Nanobody variants against a Tdi1 domain protein

The target is the T6SS immunity protein Tdi1 C-terminal domain-containing protein from Planctomycetia.

Target sequence: MEITLNDLTINPEGIDIDELLNDWAWAMPEPMRPVLLTALGDLFAQGESGAVYFIDVIEGDIRPVAEDGSTFEELLSDTEFVTDHLFPARVVELRDAGIELEANQVYSHQQPLVLGGSDELENYETSEVSVYISILGQIHEQVKDLPEGTVISDVEIEDIE

Starting nanobody, numbered sequentially along the chain: QLQLVESGGGLVQPGGSLRLSCEASGFTFSSSANYWYRQAPGKQRELVAFINDYGIVNLADSVKGRFTISRDNAKNTVYLQMNSLRPEDTAIYYCVTRLNNGKRGPDYWGKGTPVTVSS

All structures and binding effects described here are computed predictions, and none is a laboratory measurement.

What does Phe50Leu, in the binder's CDR2 loop, do to the starting design?

Result: It is predicted to improve binding, and this mutant becomes the parent, the design on which further replacements are made and judged. Phe50 lies against target Val114, Leu115 and Gly116, whereas the smaller leucine keeps only Gly116. The binder shifts, gaining hydrogen bonds from its Tyr37 to target Glu120 and from its Asn58 to the target's Gly116 backbone, while its Tyr35 loses contacts. The benefit may come from this repositioning.

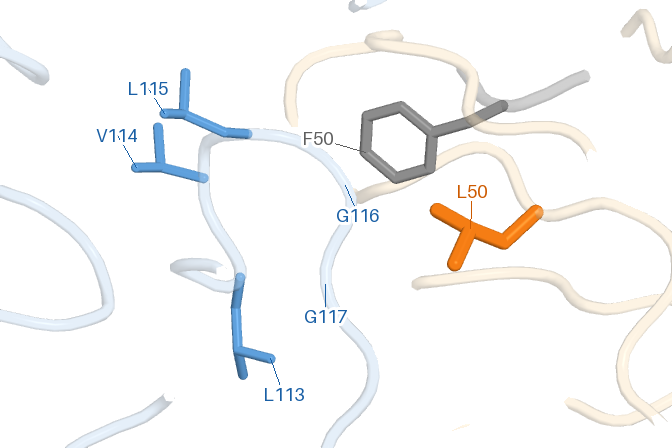
Phe50Leu beside target Leu113 to Gly117, with the old side chain gray, the new one orange and target residues blue. The close-ups each come from a single predicted structure, whose polar contacts are dashed; the text follows the consensus of the predictions, so the two can differ.

How does Ile56Ser in CDR2 fare?

Result: Binding is predicted to be impaired. Ile56 rests against target Val143 and Ile152, and with serine the binder cannot be placed reliably. A short polar side chain probably covers this hydrophobic patch poorly.

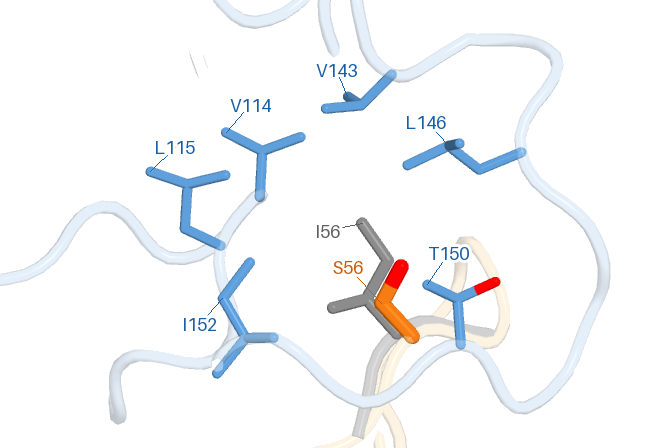
Ile56Ser laid onto the parent's pose, near target Val143, Leu146 and Ile152.

What follows from Ile51Asn in the same loop?

Result: This replacement is predicted to impair binding greatly. Ile51 only grazes target Glu148, so its contacts do not explain why the modelled complex becomes uncertain. Its hydrophobic side chain may support the nanobody's own fold.

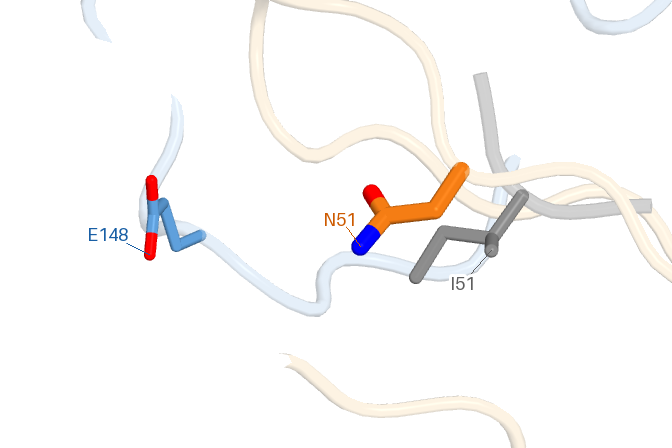
Ile51Asn with target Glu148.

What about Asn52Tyr, the next position along?

Result: It too is predicted to impair binding severely. Asn52 hydrogen-bonds to the backbone of target Val114, and the mutant has no dependable docking arrangement. An aromatic ring may be too bulky so close to the target's main chain.

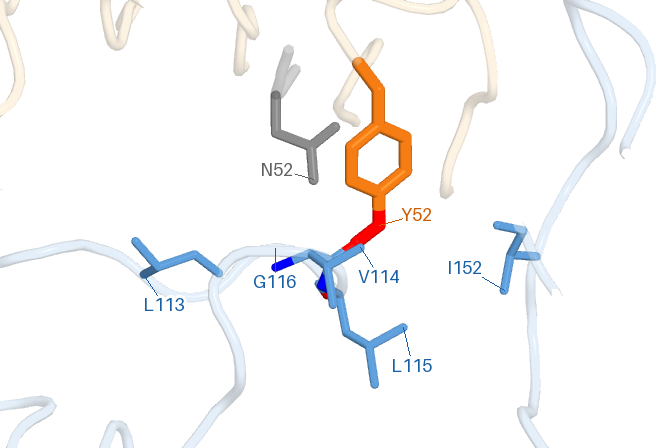
Asn52Tyr near target Val114, Gly116 and Ile152.

How does a positive charge in CDR2, Ile51Lys, compare with the parent?

Result: The prediction is impaired binding. Only a marginal contact with target Glu148 is at stake, yet the binder's placement again becomes doubtful. Both polar replacements fit the idea that this position needs a hydrophobic residue for structural reasons.

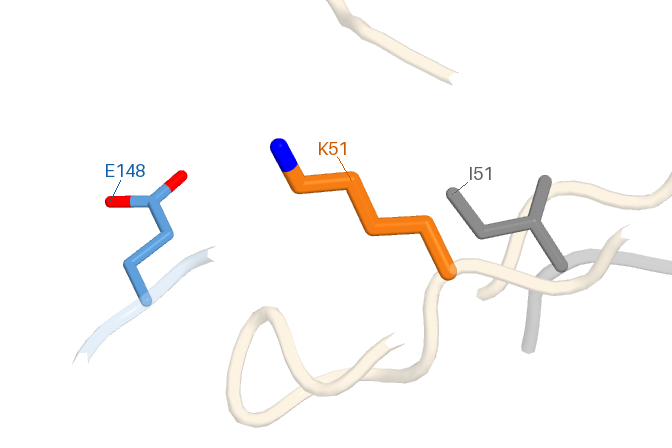
Ile51Lys with target Glu148.

What happens when Asn52Asp turns a CDR2 amide into an acid?

Result: It is predicted to impair binding, and no trustworthy complex emerges. Aspartate matches asparagine in size, but its side chain cannot donate a hydrogen bond to the target's Val114 backbone, and its charge may be costly to bury.

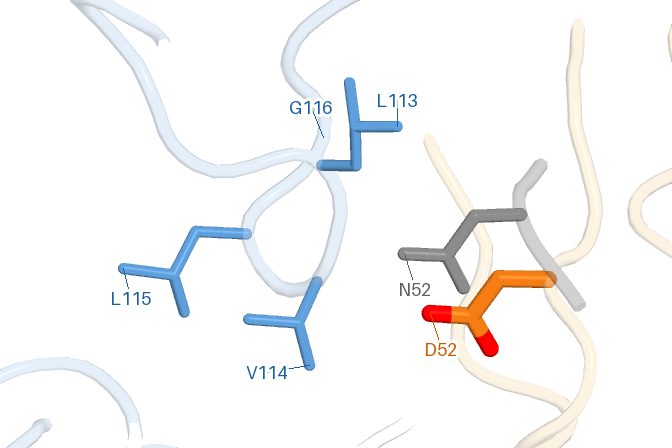
Asn52Asp beside target Leu113 to Gly116.

What is the effect of Arg104Val in the binder's CDR3 loop?

Result: Predicted binding is about unchanged, so the parent stays. Arg104 forms a salt bridge with target Asp42 and leans on target Phe87. Valine gives up the bridge, keeps Phe87 and adds target Arg90, suggesting that the bridge is dispensable or that the new packing offsets its loss.

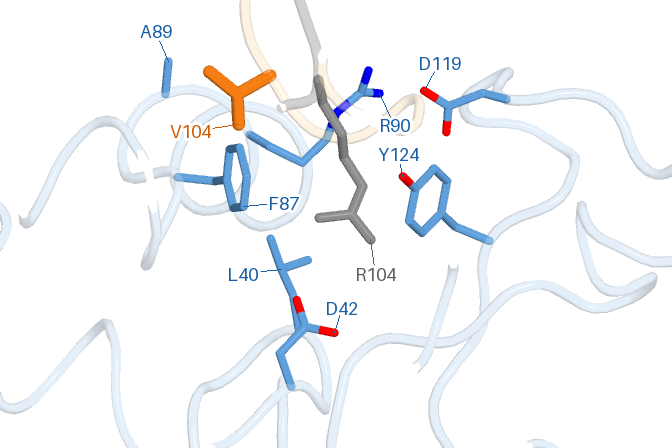
Arg104Val among target Asp42, Phe87 and Arg90.

How does an aromatic ring do in CDR2, with Ile56Tyr?

Result: The mutant is predicted to impair binding sharply. The isoleucine's fit against target Val143 and Ile152 gives way to an uncertain complex. Tyrosine may be too large for that patch in this parent.

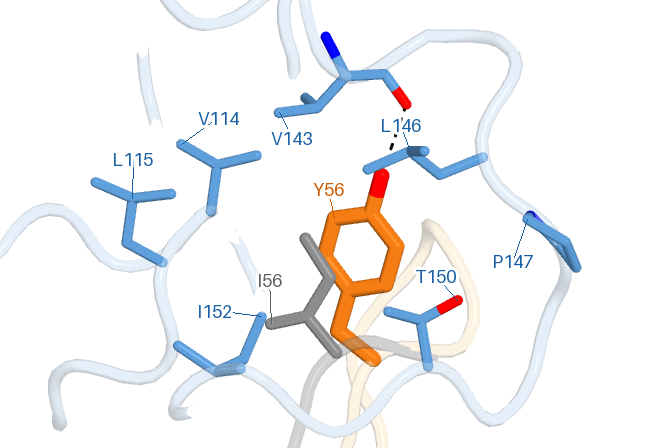
Ile56Tyr near target Val143, Leu146 and Ile152.

What if Arg104Gly removes a CDR3 side chain altogether?

Result: This is predicted to improve binding, and the parent is now Phe50Leu + Arg104Gly. Glycine loses the contacts with target Asp42 and Phe87 and merely brushes target Arg90. Elsewhere, binder Tyr35 gains a hydrogen bond to the target's Asp119 backbone, while binder Leu50 and Tyr54 reach target Ser118 and Glu59, respectively. Since valine also removes the charge without benefit, glycine's small size or flexibility probably lets the interface settle differently.

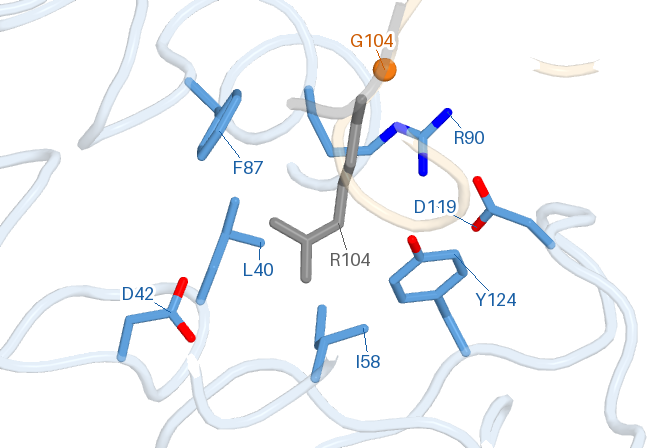
Arg104Gly among target Asp42, Phe87, Arg90 and Asp119.

How does Ile56Tyr behave in this new parent?

Result: Here it is predicted to impair binding, though less severely than before. Tyrosine retains the isoleucine's contacts with target Leu146 and Ile152, adds Val114 and Val143, and hydrogen-bonds to the Val143 backbone. However, binder Gly55 loses its backbone hydrogen bond with target Thr150, and binder Asn58 leaves target Ile152. The ring seems to win its contacts at its neighbours' expense.

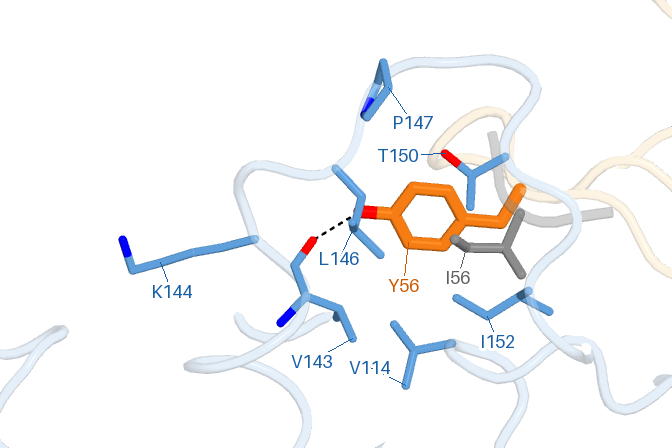
Ile56Tyr among target Val114, Val143, Thr150 and Ile152.

What does Tyr35Thr do in the binder's CDR1 loop?

Result: Impaired binding is predicted. Tyr35 touches target Ser118 and hydrogen-bonds to the Asp119 backbone, while threonine, probably too short, makes no lasting contact. Binder Arg98 picks up a bond to that backbone but also comes near the like-charged target Arg90.

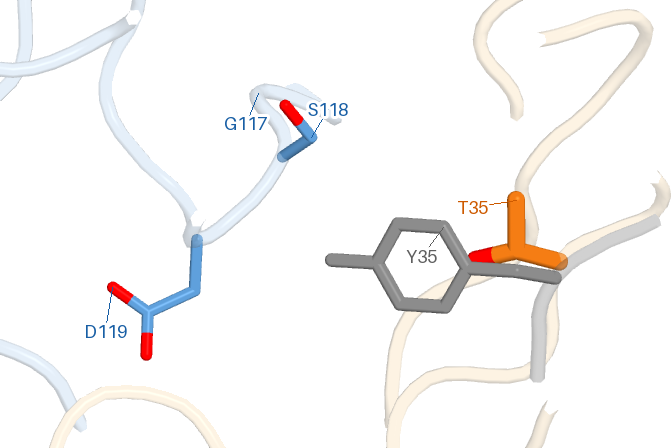
Tyr35Thr beside target Gly117, Ser118 and Asp119.

And Asn101Ser in CDR3?

Result: It is predicted to impair binding. Both residues only skim target Ile58, Glu59, Leu113 and Asp119, so local contacts offer no explanation. The effect may be indirect, as binder Tyr35 loses target Ser118 and Asp119, and binder Ile56 loses target Leu146.

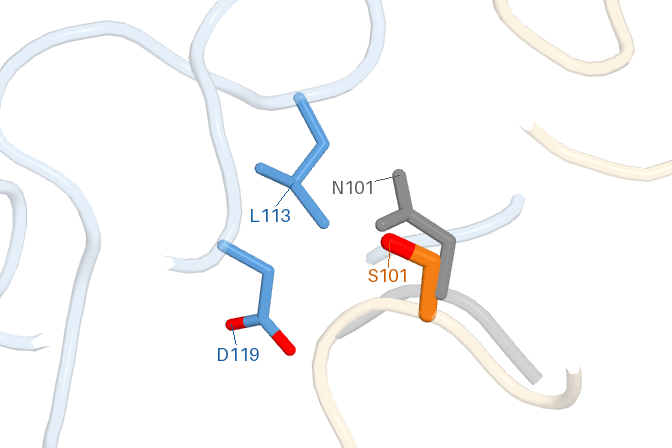
Asn101Ser near target Leu113 and Asp119.

How does a long, charged side chain fare in CDR1, with Tyr35Arg?

Result: Arginine is predicted to impair binding. It keeps neither the tyrosine's contact with target Ser118 nor its bond to Asp119. Binder Arg98 gains a salt bridge with Asp119, but the backbone bond between binder Gly55 and target Thr150 disappears. Length alone apparently cannot stand in for tyrosine's ring and hydroxyl.

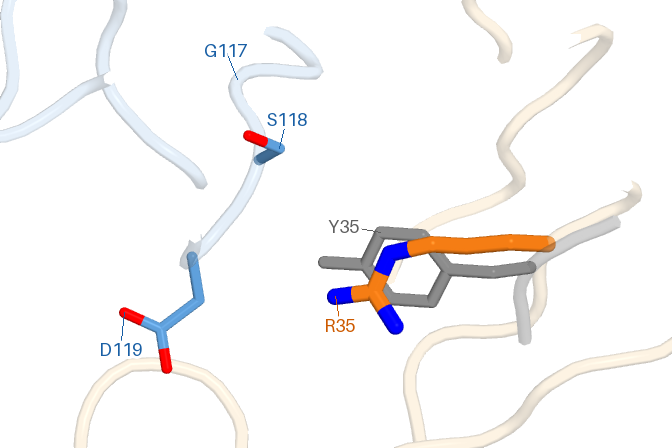
Tyr35Arg beside target Gly117, Ser118 and Asp119.

What comes of reversing a CDR2 charge with Asp53Lys?

Result: The reversal is predicted to improve binding, and it joins the parent. Asp53 sits near the similarly negative target Glu59, whereas lysine lies along that residue and hydrogen-bonds to its backbone. Binder Tyr54 gains target Val143 and Lys144, and the binder's framework Arg71 meets target Glu148. Relief of repulsion and these new contacts plausibly outweigh the hydrogen bonds lost by binder Tyr35 and Tyr37.

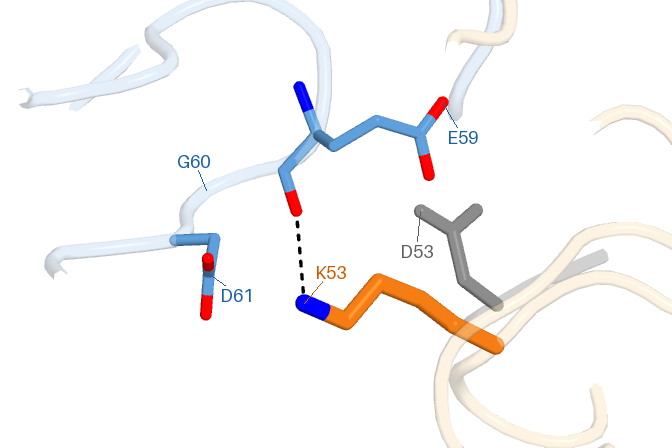
Asp53Lys near target Glu59, Gly60 and Asp61, with the old binder laid onto the new pose.

Where does Asn58Asp in CDR2 rank?

Result: Predicted binding stays about level, and the replacement is not carried forward. Either side chain sits against target Ile152, so shape may matter more than charge here.

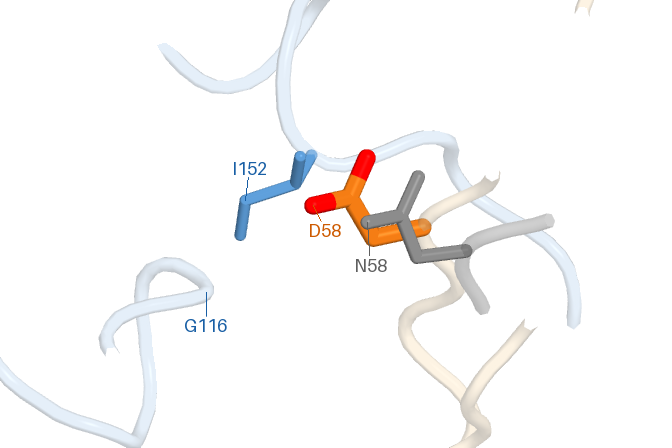
Asn58Asp with target Gly116 and Ile152.

What does a hydrophobic side chain do in CDR2, with Asn52Met?

Result: This mutant is predicted to impair binding. In this parent Asn52 makes only slight contact with target Val114. Methionine reaches target Gly116 and Ile152, but binder Arg71 loses its packing against target Glu148, and binder Asn101 its hydrogen bond to target Glu59. Together with tyrosine and aspartate, this suggests that the position suits a small, neutral residue.

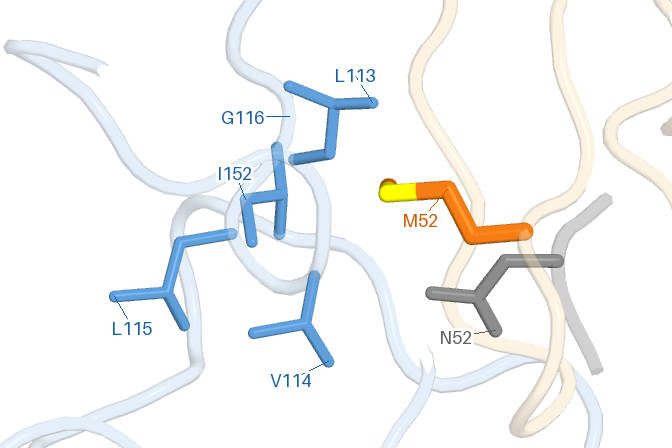
Asn52Met near target Val114, Gly116 and Ile152.

The best design overall is Phe50Leu + Asp53Lys + Arg104Gly. It has a confidently modelled interface and is predicted to bind far better than the start.

Its sequence: QLQLVESGGGLVQPGGSLRLSCEASGFTFSSSANYWYRQAPGKQRELVALINKYGIVNLADSVKGRFTISRDNAKNTVYLQMNSLRPEDTAIYYCVTRLNNGKGGPDYWGKGTPVTVSS

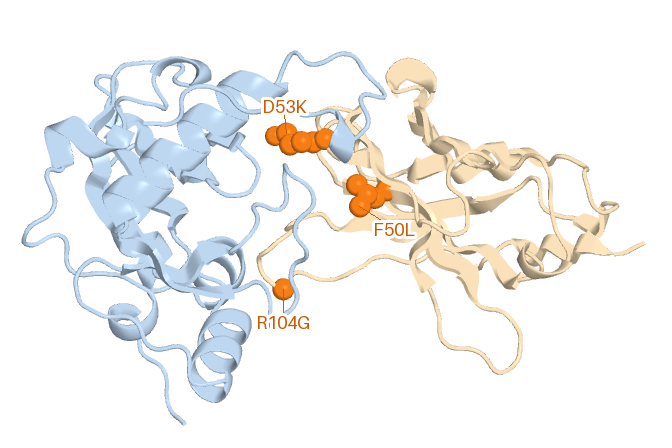
The whole final complex, with the target pale blue, the binder pale orange and the side chains that differ from the start as orange spheres.

What does this target want from a binder?

The predictions favor a CDR2 whose backbone, at Gly55 and Val57, pairs with target Gly149, Thr150 and Ile152. Beside it, a medium-sized hydrophobic residue, binder Ile56, covers target Val143, Ile152 and Val155, while the aromatic binder Tyr54 lies against target Val114, Val143 and Lys144 and hydrogen-bonds to His140.

They also favor positive side chains facing the target's acids: binder Lys53 at Glu59, Arg71 at Glu148, and Lys103 at Asp42 and Asp56, although only Lys53 is isolated by a mutant. Leucine is preferred to phenylalanine at binder position 50, and glycine at 104, where the backbone bonds to target Asp119.

In the binder, the predictions argue against polar residues at 51, bulk or negative charge at 52, an acid at 53, and serine or tyrosine at 56, and they favor keeping Tyr35 and Asn101. Extra contacts at one position are no guarantee of better predicted binding when others are lost in exchange.